# Mutational analysis of a minibinder against DNA polymerase III subunit chi

The target was DNA polymerase III subunit chi from an unclassified Mesosutterella.

Target sequence: MQQIDFHFNVGSRLQYACLFVRKVWRMGKSVAVWSSDSARLADFNRRLWAFDDLSFIPHAMAGSKDAQEARVVLSEDPSRLPDSDVLLLLDESVPPGFEQLFERFDRVVDIVSSVPEETAAARARYKIYRKLNCPLKAYDQGSR

Starting binder sequence: DDEKEAKKILKFINDMKQFLKGIKNVASLGPGPLKKIANLVKDAIFYLKKELKELNKSSSKLAEKIEKFLFEMMIFYNKLKKRIKEMEKEEEQ

Predicted starting complex, target first:
Amino acid sequence: MQQIDFHFNVGSRLQYACLFVRKVWRMGKSVAVWSSDSARLADFNRRLWAFDDLSFIPHAMAGSKDAQEARVVLSEDPSRLPDSDVLLLLDESVPPGFEQLFERFDRVVDIVSSVPEETAAARARYKIYRKLNCPLKAYDQGSR
Amino acid sequence: DDEKEAKKILKFINDMKQFLKGIKNVASLGPGPLKKIANLVKDAIFYLKKELKELNKSSSKLAEKIEKFLFEMMIFYNKLKKRIKEMEKEEEQ
Repeated sequence: MQQIDFHFNVGSRLQYACLFVRKVWRMGKSVAVWSSDSARLADFNRRLWAFDDLSFIPHAMAGSKDAQEARVVLSEDPSRLPDSDVLLLLDESVPPGFEQLFERFDRVVDIVSSVPEETAAARARYKIYRKLNCPLKAYDQGSR
Repeated sequence: DDEKEAKKILKFINDMKQFLKGIKNVASLGPGPLKKIANLVKDAIFYLKKELKELNKSSSKLAEKIEKFLFEMMIFYNKLKKRIKEMEKEEEQ
């Protein structure tokens, strides 16, 4: 059964995403990361190497040899994402084929900062999530 | 200068690769030597993370080589930590 977690009012989208991946990885679970924006995905990939001196999180782009040994795999193409415990979305839109895609994961996580452009796009995504027949939880991170 | 720094980083990566190749029988080592190896690998990861943070955006090829090696080192480090933890559990029995 899928659950969609929507984290909003985060301070920095990509920094929060790094901390979220760290939490999941420390639990021994796997994360698939999707974004259609290749620049954002490259930025996130670079941040994961260096955001925390004490975090040693091996991660790889889908399709590489390293992806077979990584519990954190990133892709621009949702069809290349491995089955994982968590799908992390880092995009303005929902992924193509999201209805079938989301069924492959125990949790789908969306993150949005308070930047107006991000919140505007996120409202459209939240509307789509509300129409899905699965639990949706929204978490206000503004006090953090 | 930038060329000198890149050569230093690449030499370090190559030296670490040779060191890791020299460790052929990790399974036969006790927890003390494994912890020493894990600490050396941890220090290498710290060094390369620092270099990656400080790289100019135009140094993308060097960044890719650092990232590739960081992946290999983190996989190895995590395997060492897992093995050490298993050995400590066996001692409790």

All structures and binding outcomes described here were computed, and none was measured.

## 1. Variant M74->W

The mutation M74->W was predicted to weaken affinity greatly relative to the starting binder, which remained the working design. From binder helix 3, M74 had packed against target W49, F56, I57 and P58, whereas the variant could not be placed on the target with confidence. A rigid indole probably could not follow the contours that the slender, flexible methionine had fitted.

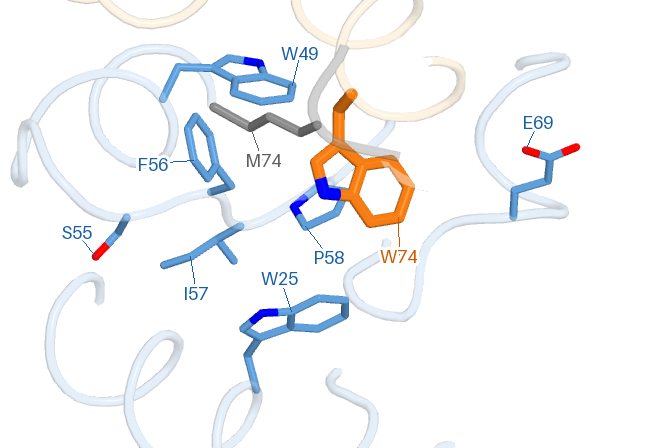
M74->W near target W49, F56, I57 and P58, with the old side chain gray, the new one orange and target residues blue. Only one of the repeated predictions is pictured each time, with dashes for its possible hydrogen bonds; the text follows the consensus of the predictions, so the two can differ.

## 2. Variant F71->E

F71->E came next, and it hurt predicted binding severely. F71, on binder helix 3, had lain against a broad target patch formed by W49, P58, H59, D66, E69 and A70. Glutamate gave no reliable bound structure and was discarded. Losing the aromatic surface was the likely cause, perhaps aggravated by placing a negative charge near the acidic members of that patch.

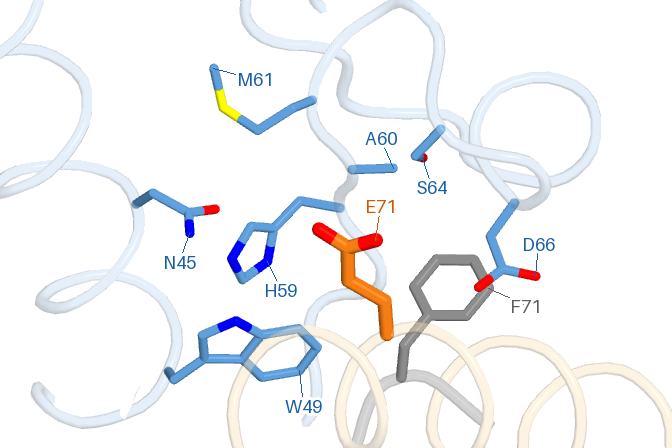
F71->E near target W49, H59, A60 and D66.

## 3. Variant Y77->W

For the Y77->W variant, modelled binding was about the same, and the working design kept tyrosine. Both residues rested against target F56 from binder helix 3. Either aromatic side chain apparently sufficed, and the larger one found no additional partner.

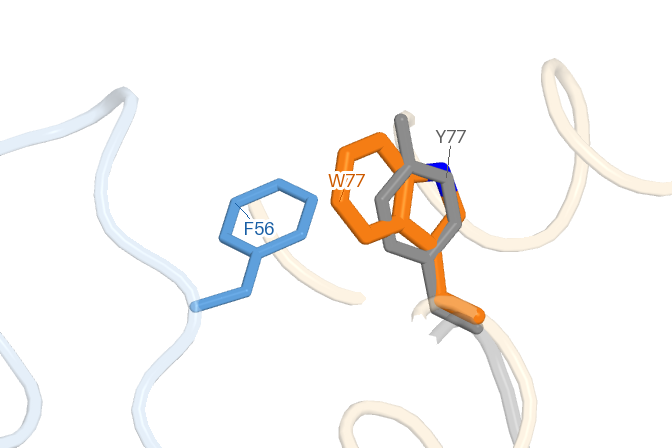
Y77->W beside target F56.

## 4. Variant I45->W

Where I45->W was made, predicted affinity fell steeply, and the mutation was dropped. Isoleucine on binder helix 2 had packed against target F56, but with tryptophan the binder's placement became uncertain. The space beside this target loop seemed to suit the compact shape of isoleucine and to leave little room for an indole.

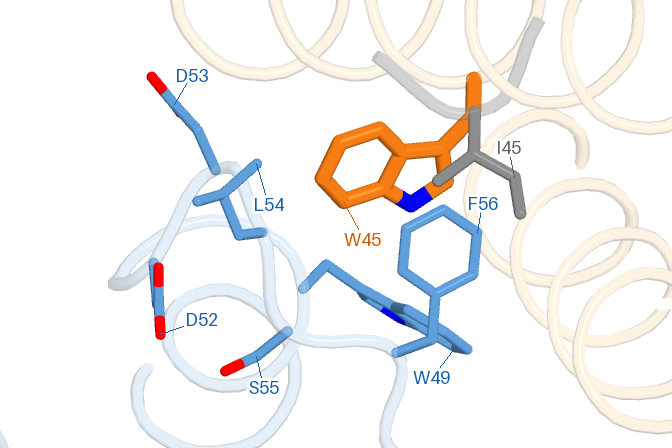
I45->W near target W49 and the loop from D52 to F56.

## 5. Variant L70->I

The mutation L70->I weakened predicted affinity and was not retained. Isoleucine, like leucine, contacted target W49 from binder helix 3. On helix 2, however, binder K49 lost its hydrogen bond to the backbone of target D53, and the backbone of binder L52 lost its bond to target R46. Moving the side-chain branch closer to the main chain may have shifted how the helices sat on the target.

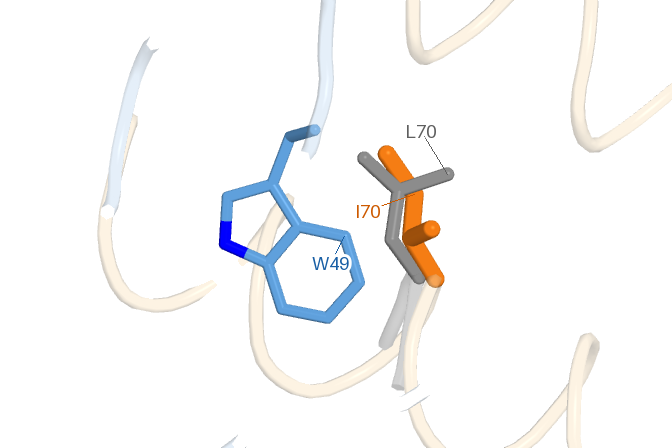
L70->I beside target W49.

## 6. Variant E67->V

The next mutation, E67->V, hurt computed binding badly and was set aside. Valine preserved the contact from binder helix 3 to target W49. Binder K49 also came to lie against that tryptophan, but lost its hydrogen bond to the backbone of target D53. Glutamate's negative charge may have mattered near target R46, although no salt bridge had been modelled between them.

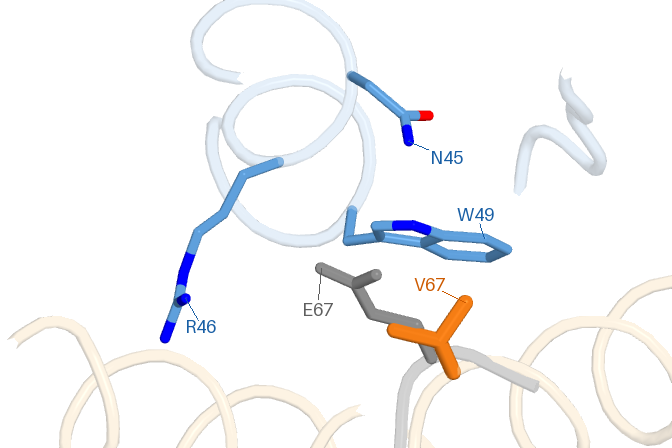
E67->V near target N45, R46 and W49.

## 7. Variant K53->R

For the K53->R variant, the interface was predicted to bind better, and this became the working design. The lysine on binder helix 2 had only grazed target A50. Arginine packed against A50, donated a hydrogen bond to its backbone and formed a salt bridge with target D53. Its long reach and broad guanidinium group probably let it engage a backbone carbonyl and a carboxylate together.

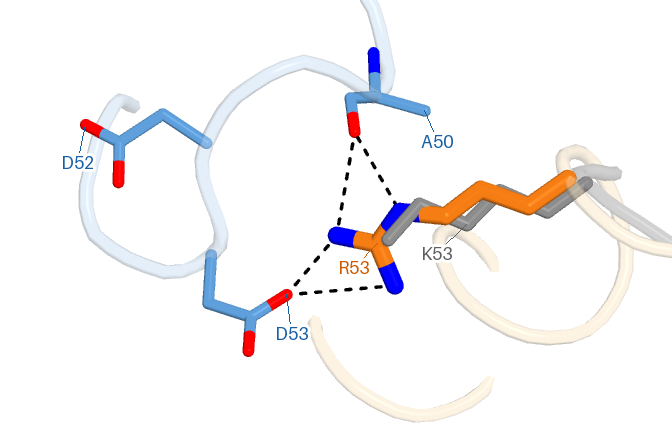
K53->R near target A50, D52 and D53.

## 8. Variant F71->I

Where F71->I was made, predicted affinity dropped far below that of the working design, so phenylalanine stayed. The variant yielded no dependable complex, in contrast to the ring's extensive packing on target W49, P58 and their neighbours. Together with F71->E, this suggested that the site needed a broad, flat side chain and that hydrophobicity alone was insufficient.

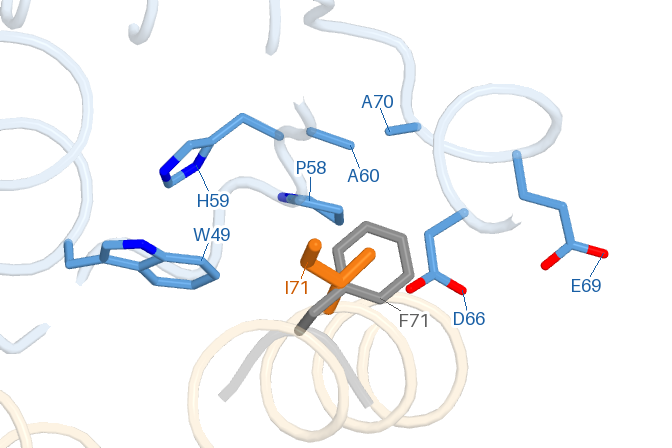
F71->I near target W49, P58, H59, D66, E69 and A70.

## 9. Variant G32->K

The mutation G32->K left predicted affinity essentially as it was and was not adopted. Neither glycine nor lysine at this position on binder helix 2 made lasting contact with the target, which probably explained the tolerance. Binder F46 lost contact with target L54, at no evident cost.

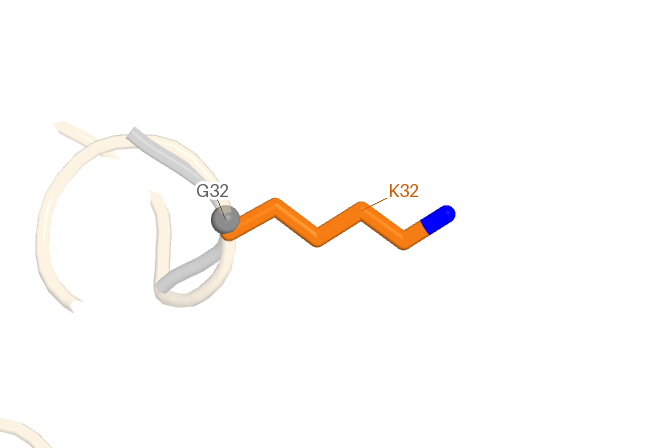
G32->K, with no target residue close enough to be drawn.

## 10. Variant F46->E

F46->E was considered next, and it did serious harm to modelled binding. From binder helix 2, phenylalanine had packed against target D53, L54 and F56, while glutamate merely brushed D53. Replacing a nonpolar side chain with a carboxylate beside an acidic loop probably introduced repulsion and a cost for shedding water. The working design was unchanged.

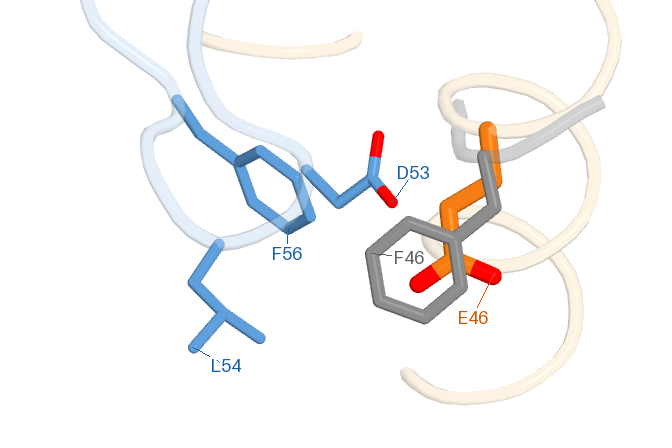
F46->E near target D53, L54 and F56.

## 11. Variant E67->Q

For the E67->Q variant, predicted binding was worse, and glutamate was kept. Glutamine still packed against target W49 and added hydrogen bonds to target N45 and W49. The backbone of binder L55 also gained a bond to target R46, while binder N78 lost contact with target W25. Since valine and glutamine both removed the negative charge, that charge may have been worth more than the new hydrogen bonds.

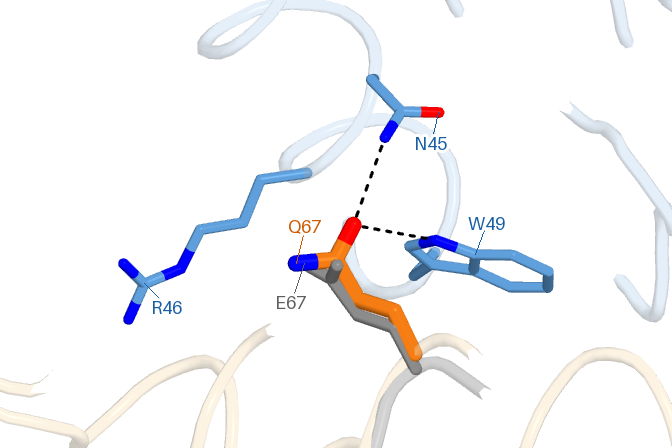
E67->Q near target N45, R46 and W49.

## 12. Variant I45->L

Where I45->L was made, computed affinity slipped, and the variant was not carried forward. Leucine still met target F56, but binder K49, one helical turn away, no longer did. Leucine is an isomer of isoleucine, so the position appeared sensitive to shape as well as to the bulk introduced earlier by tryptophan.

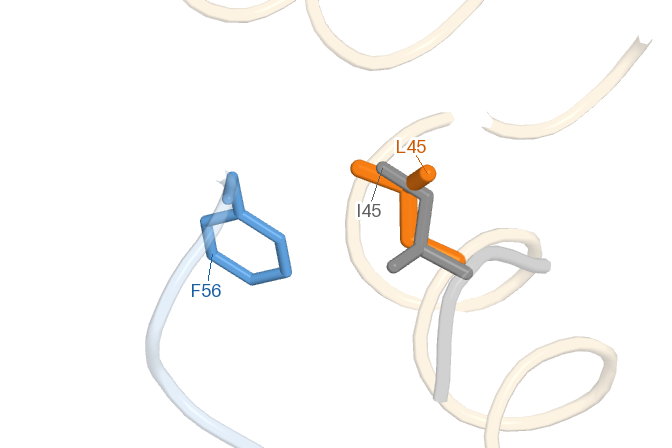
I45->L beside target F56.

## 13. Variant M74->L

The mutation M74->L sharply weakened predicted affinity and was rejected. As with tryptophan, no trustworthy bound arrangement emerged to replace methionine's packing among target W49, F56, I57 and P58. Leucine is similar to methionine in volume, which suggested that the site depended on a long, unbranched, flexible chain.

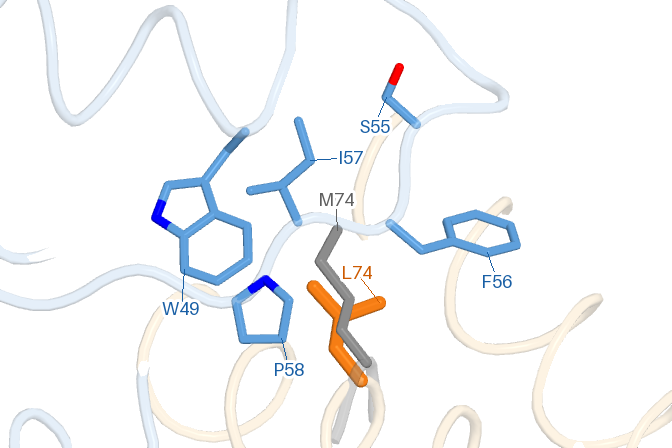
M74->L near target W49, F56, I57 and P58.

## 14. Variant R53->L

Next came R53->L, which hurt predicted binding heavily, so arginine remained. Leucine kept the packing against target A50 but could form neither the hydrogen bond to its backbone nor the salt bridge to target D53. Elsewhere, binder E67 gained a hydrogen bond to target N45, and binder F46 lost contact with target L54. Arginine's value thus seemed to lie mainly in its charged, hydrogen-bonding tip.

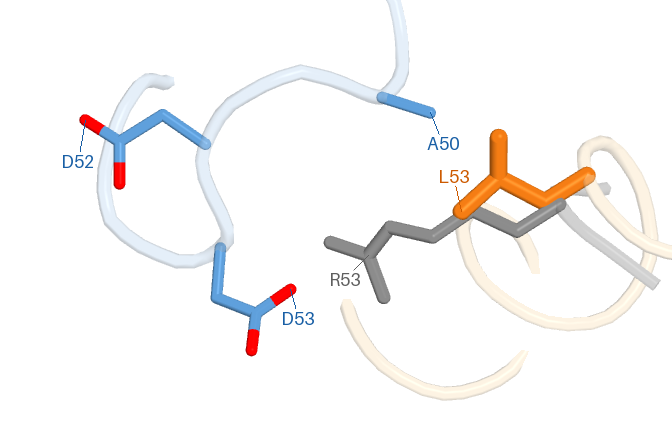
R53->L near target A50, D52 and D53.

## 15. Variant L70->D

For the L70->D variant, modelled binding was much worse, and the working design stood. Leucine had covered part of target W49, whereas aspartate left the complex without a convincing structure. A short, charged side chain was probably a poor partner for the indole. With the isoleucine result, this pointed to a need for both leucine's nonpolar character and its shape.

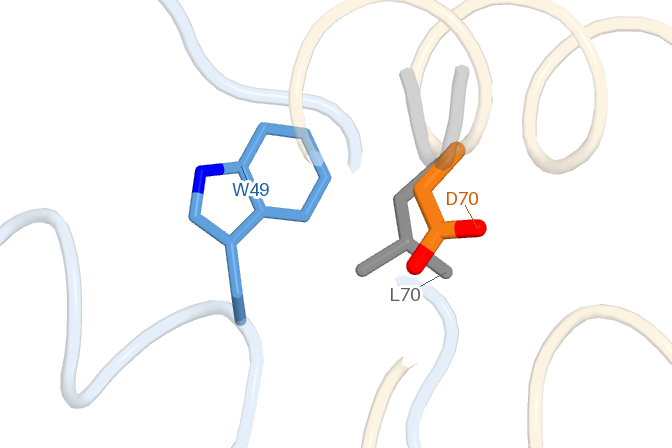
L70->D beside target W49.

## 16. Variant F46->I

Where F46->I was made, predicted affinity climbed substantially, and the variant became the working design, with R53 retained. Isoleucine packed against target D53 but gave up phenylalanine's contacts with L54 and F56, and binder K49 also moved off F56. These losses did not explain the gain. Possibly a smaller side chain that, unlike glutamate, remained nonpolar let helix 2 settle more comfortably against the loop.

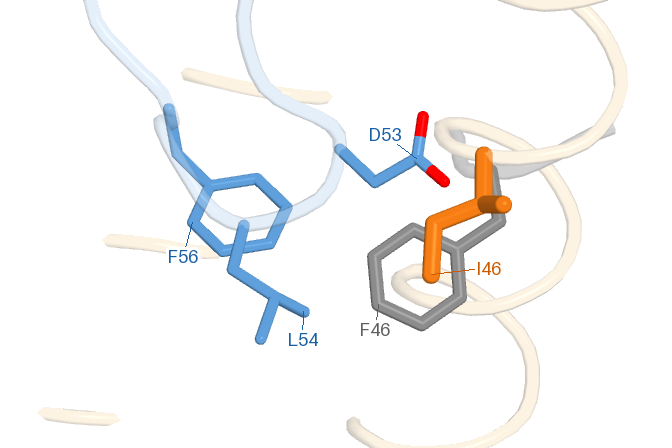
F46->I near target D53, L54 and F56.

## 17. Variant A63->Q

The mutation A63->Q left predicted affinity roughly unchanged, and alanine was kept. From binder helix 3, alanine had scarcely reached target R46, whereas glutamine packed against it and formed a hydrogen bond with it. Binder L52 meanwhile lost its packing on the same arginine, so one contact may simply have replaced another.

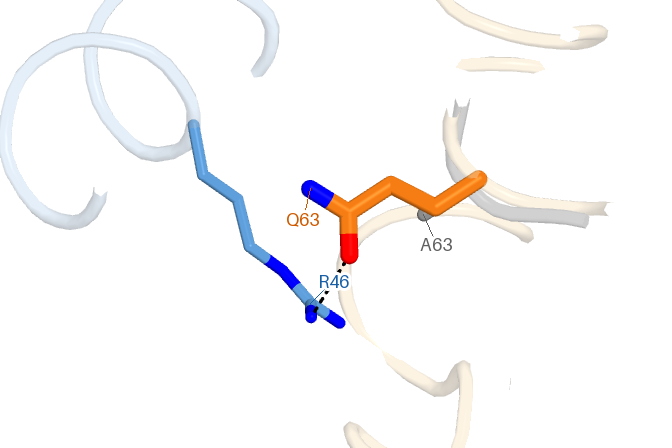
A63->Q beside target R46.

## 18. Variant R53->V

R53->V followed, and it hurt computed binding considerably, leaving the working design as it was. Valine made only glancing contact with target A50 and lacked arginine's hydrogen bond and salt bridge. Binder K49 regained target F56 but lost A50, while binder I46 and K68 lost their packing on target D53 and D66, respectively. As with leucine, a nonpolar residue apparently could not replace the polar anchor.

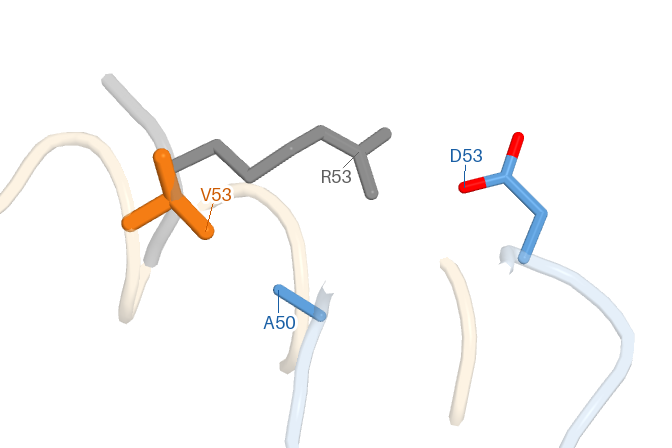
R53->V near target A50 and D53.

## 19. Variant L52->V

For the L52->V variant, predicted binding was far worse, and the mutation was discarded. On binder helix 2, valine kept the backbone hydrogen bond to target R46 but lost leucine's packing against target R46 and W49, probably because it was too short. Binder I46 lost contact with target D53. Binder K49 exchanged its hydrogen bond to the D53 backbone for one to the backbone of target W49, and regained contact with F56.

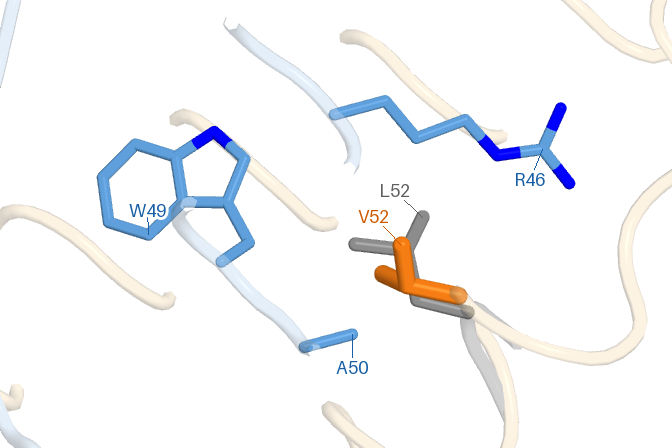
L52->V near target R46, W49 and A50.

## The final design and what the target favored

The best design overall combined K53->R and F46->I. It had a confidently modelled interface and was predicted to bind far better than the starting binder.

Final binder sequence: DDEKEAKKILKFINDMKQFLKGIKNVASLGPGPLKKIANLVKDAIIYLKKELRELNKSSSKLAEKIEKFLFEMMIFYNKLKKRIKEMEKEEEQ

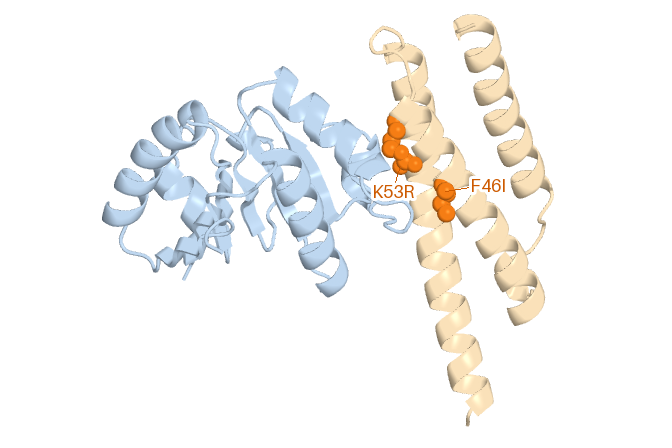
The final complex, with the target pale blue, the binder pale orange and the side chains changed by K53->R and F46->I as orange spheres.

The predictions favored closely fitted nonpolar packing around target W49, F56 and P58. On the binder, this meant a broad aromatic ring at 71, flexible methionine at 74, leucine at 52 and 70, and isoleucine at 45. Position 77 accepted tyrosine or tryptophan, while position 46 did best with a compact nonpolar residue.

Around this core, the predictions favored arginine at binder position 53, reaching target A50 and D53, and glutamate at 67, beside target W49. Other polar links in the final model were never mutated, so their importance was untested: binder K49 bonded to the backbone of target D52, D53 and S55, binder K68 paired with target D66, and binder N78 bonded to the backbone of target F56. Binder positions 32 and 63 each tolerated the substitution tried.

The modelled outcomes argued against acidic residues at binder positions 46, 70 and 71, tryptophan at 45 and 74, aliphatic residues at 53, and removal of the charge at 67. Even conservative exchanges at 45, 52, 70 and 74 were predicted to be costly. Additional contacts did not ensure stronger predicted binding, and the target appeared chiefly to reward side chains of the appropriate shape and charge.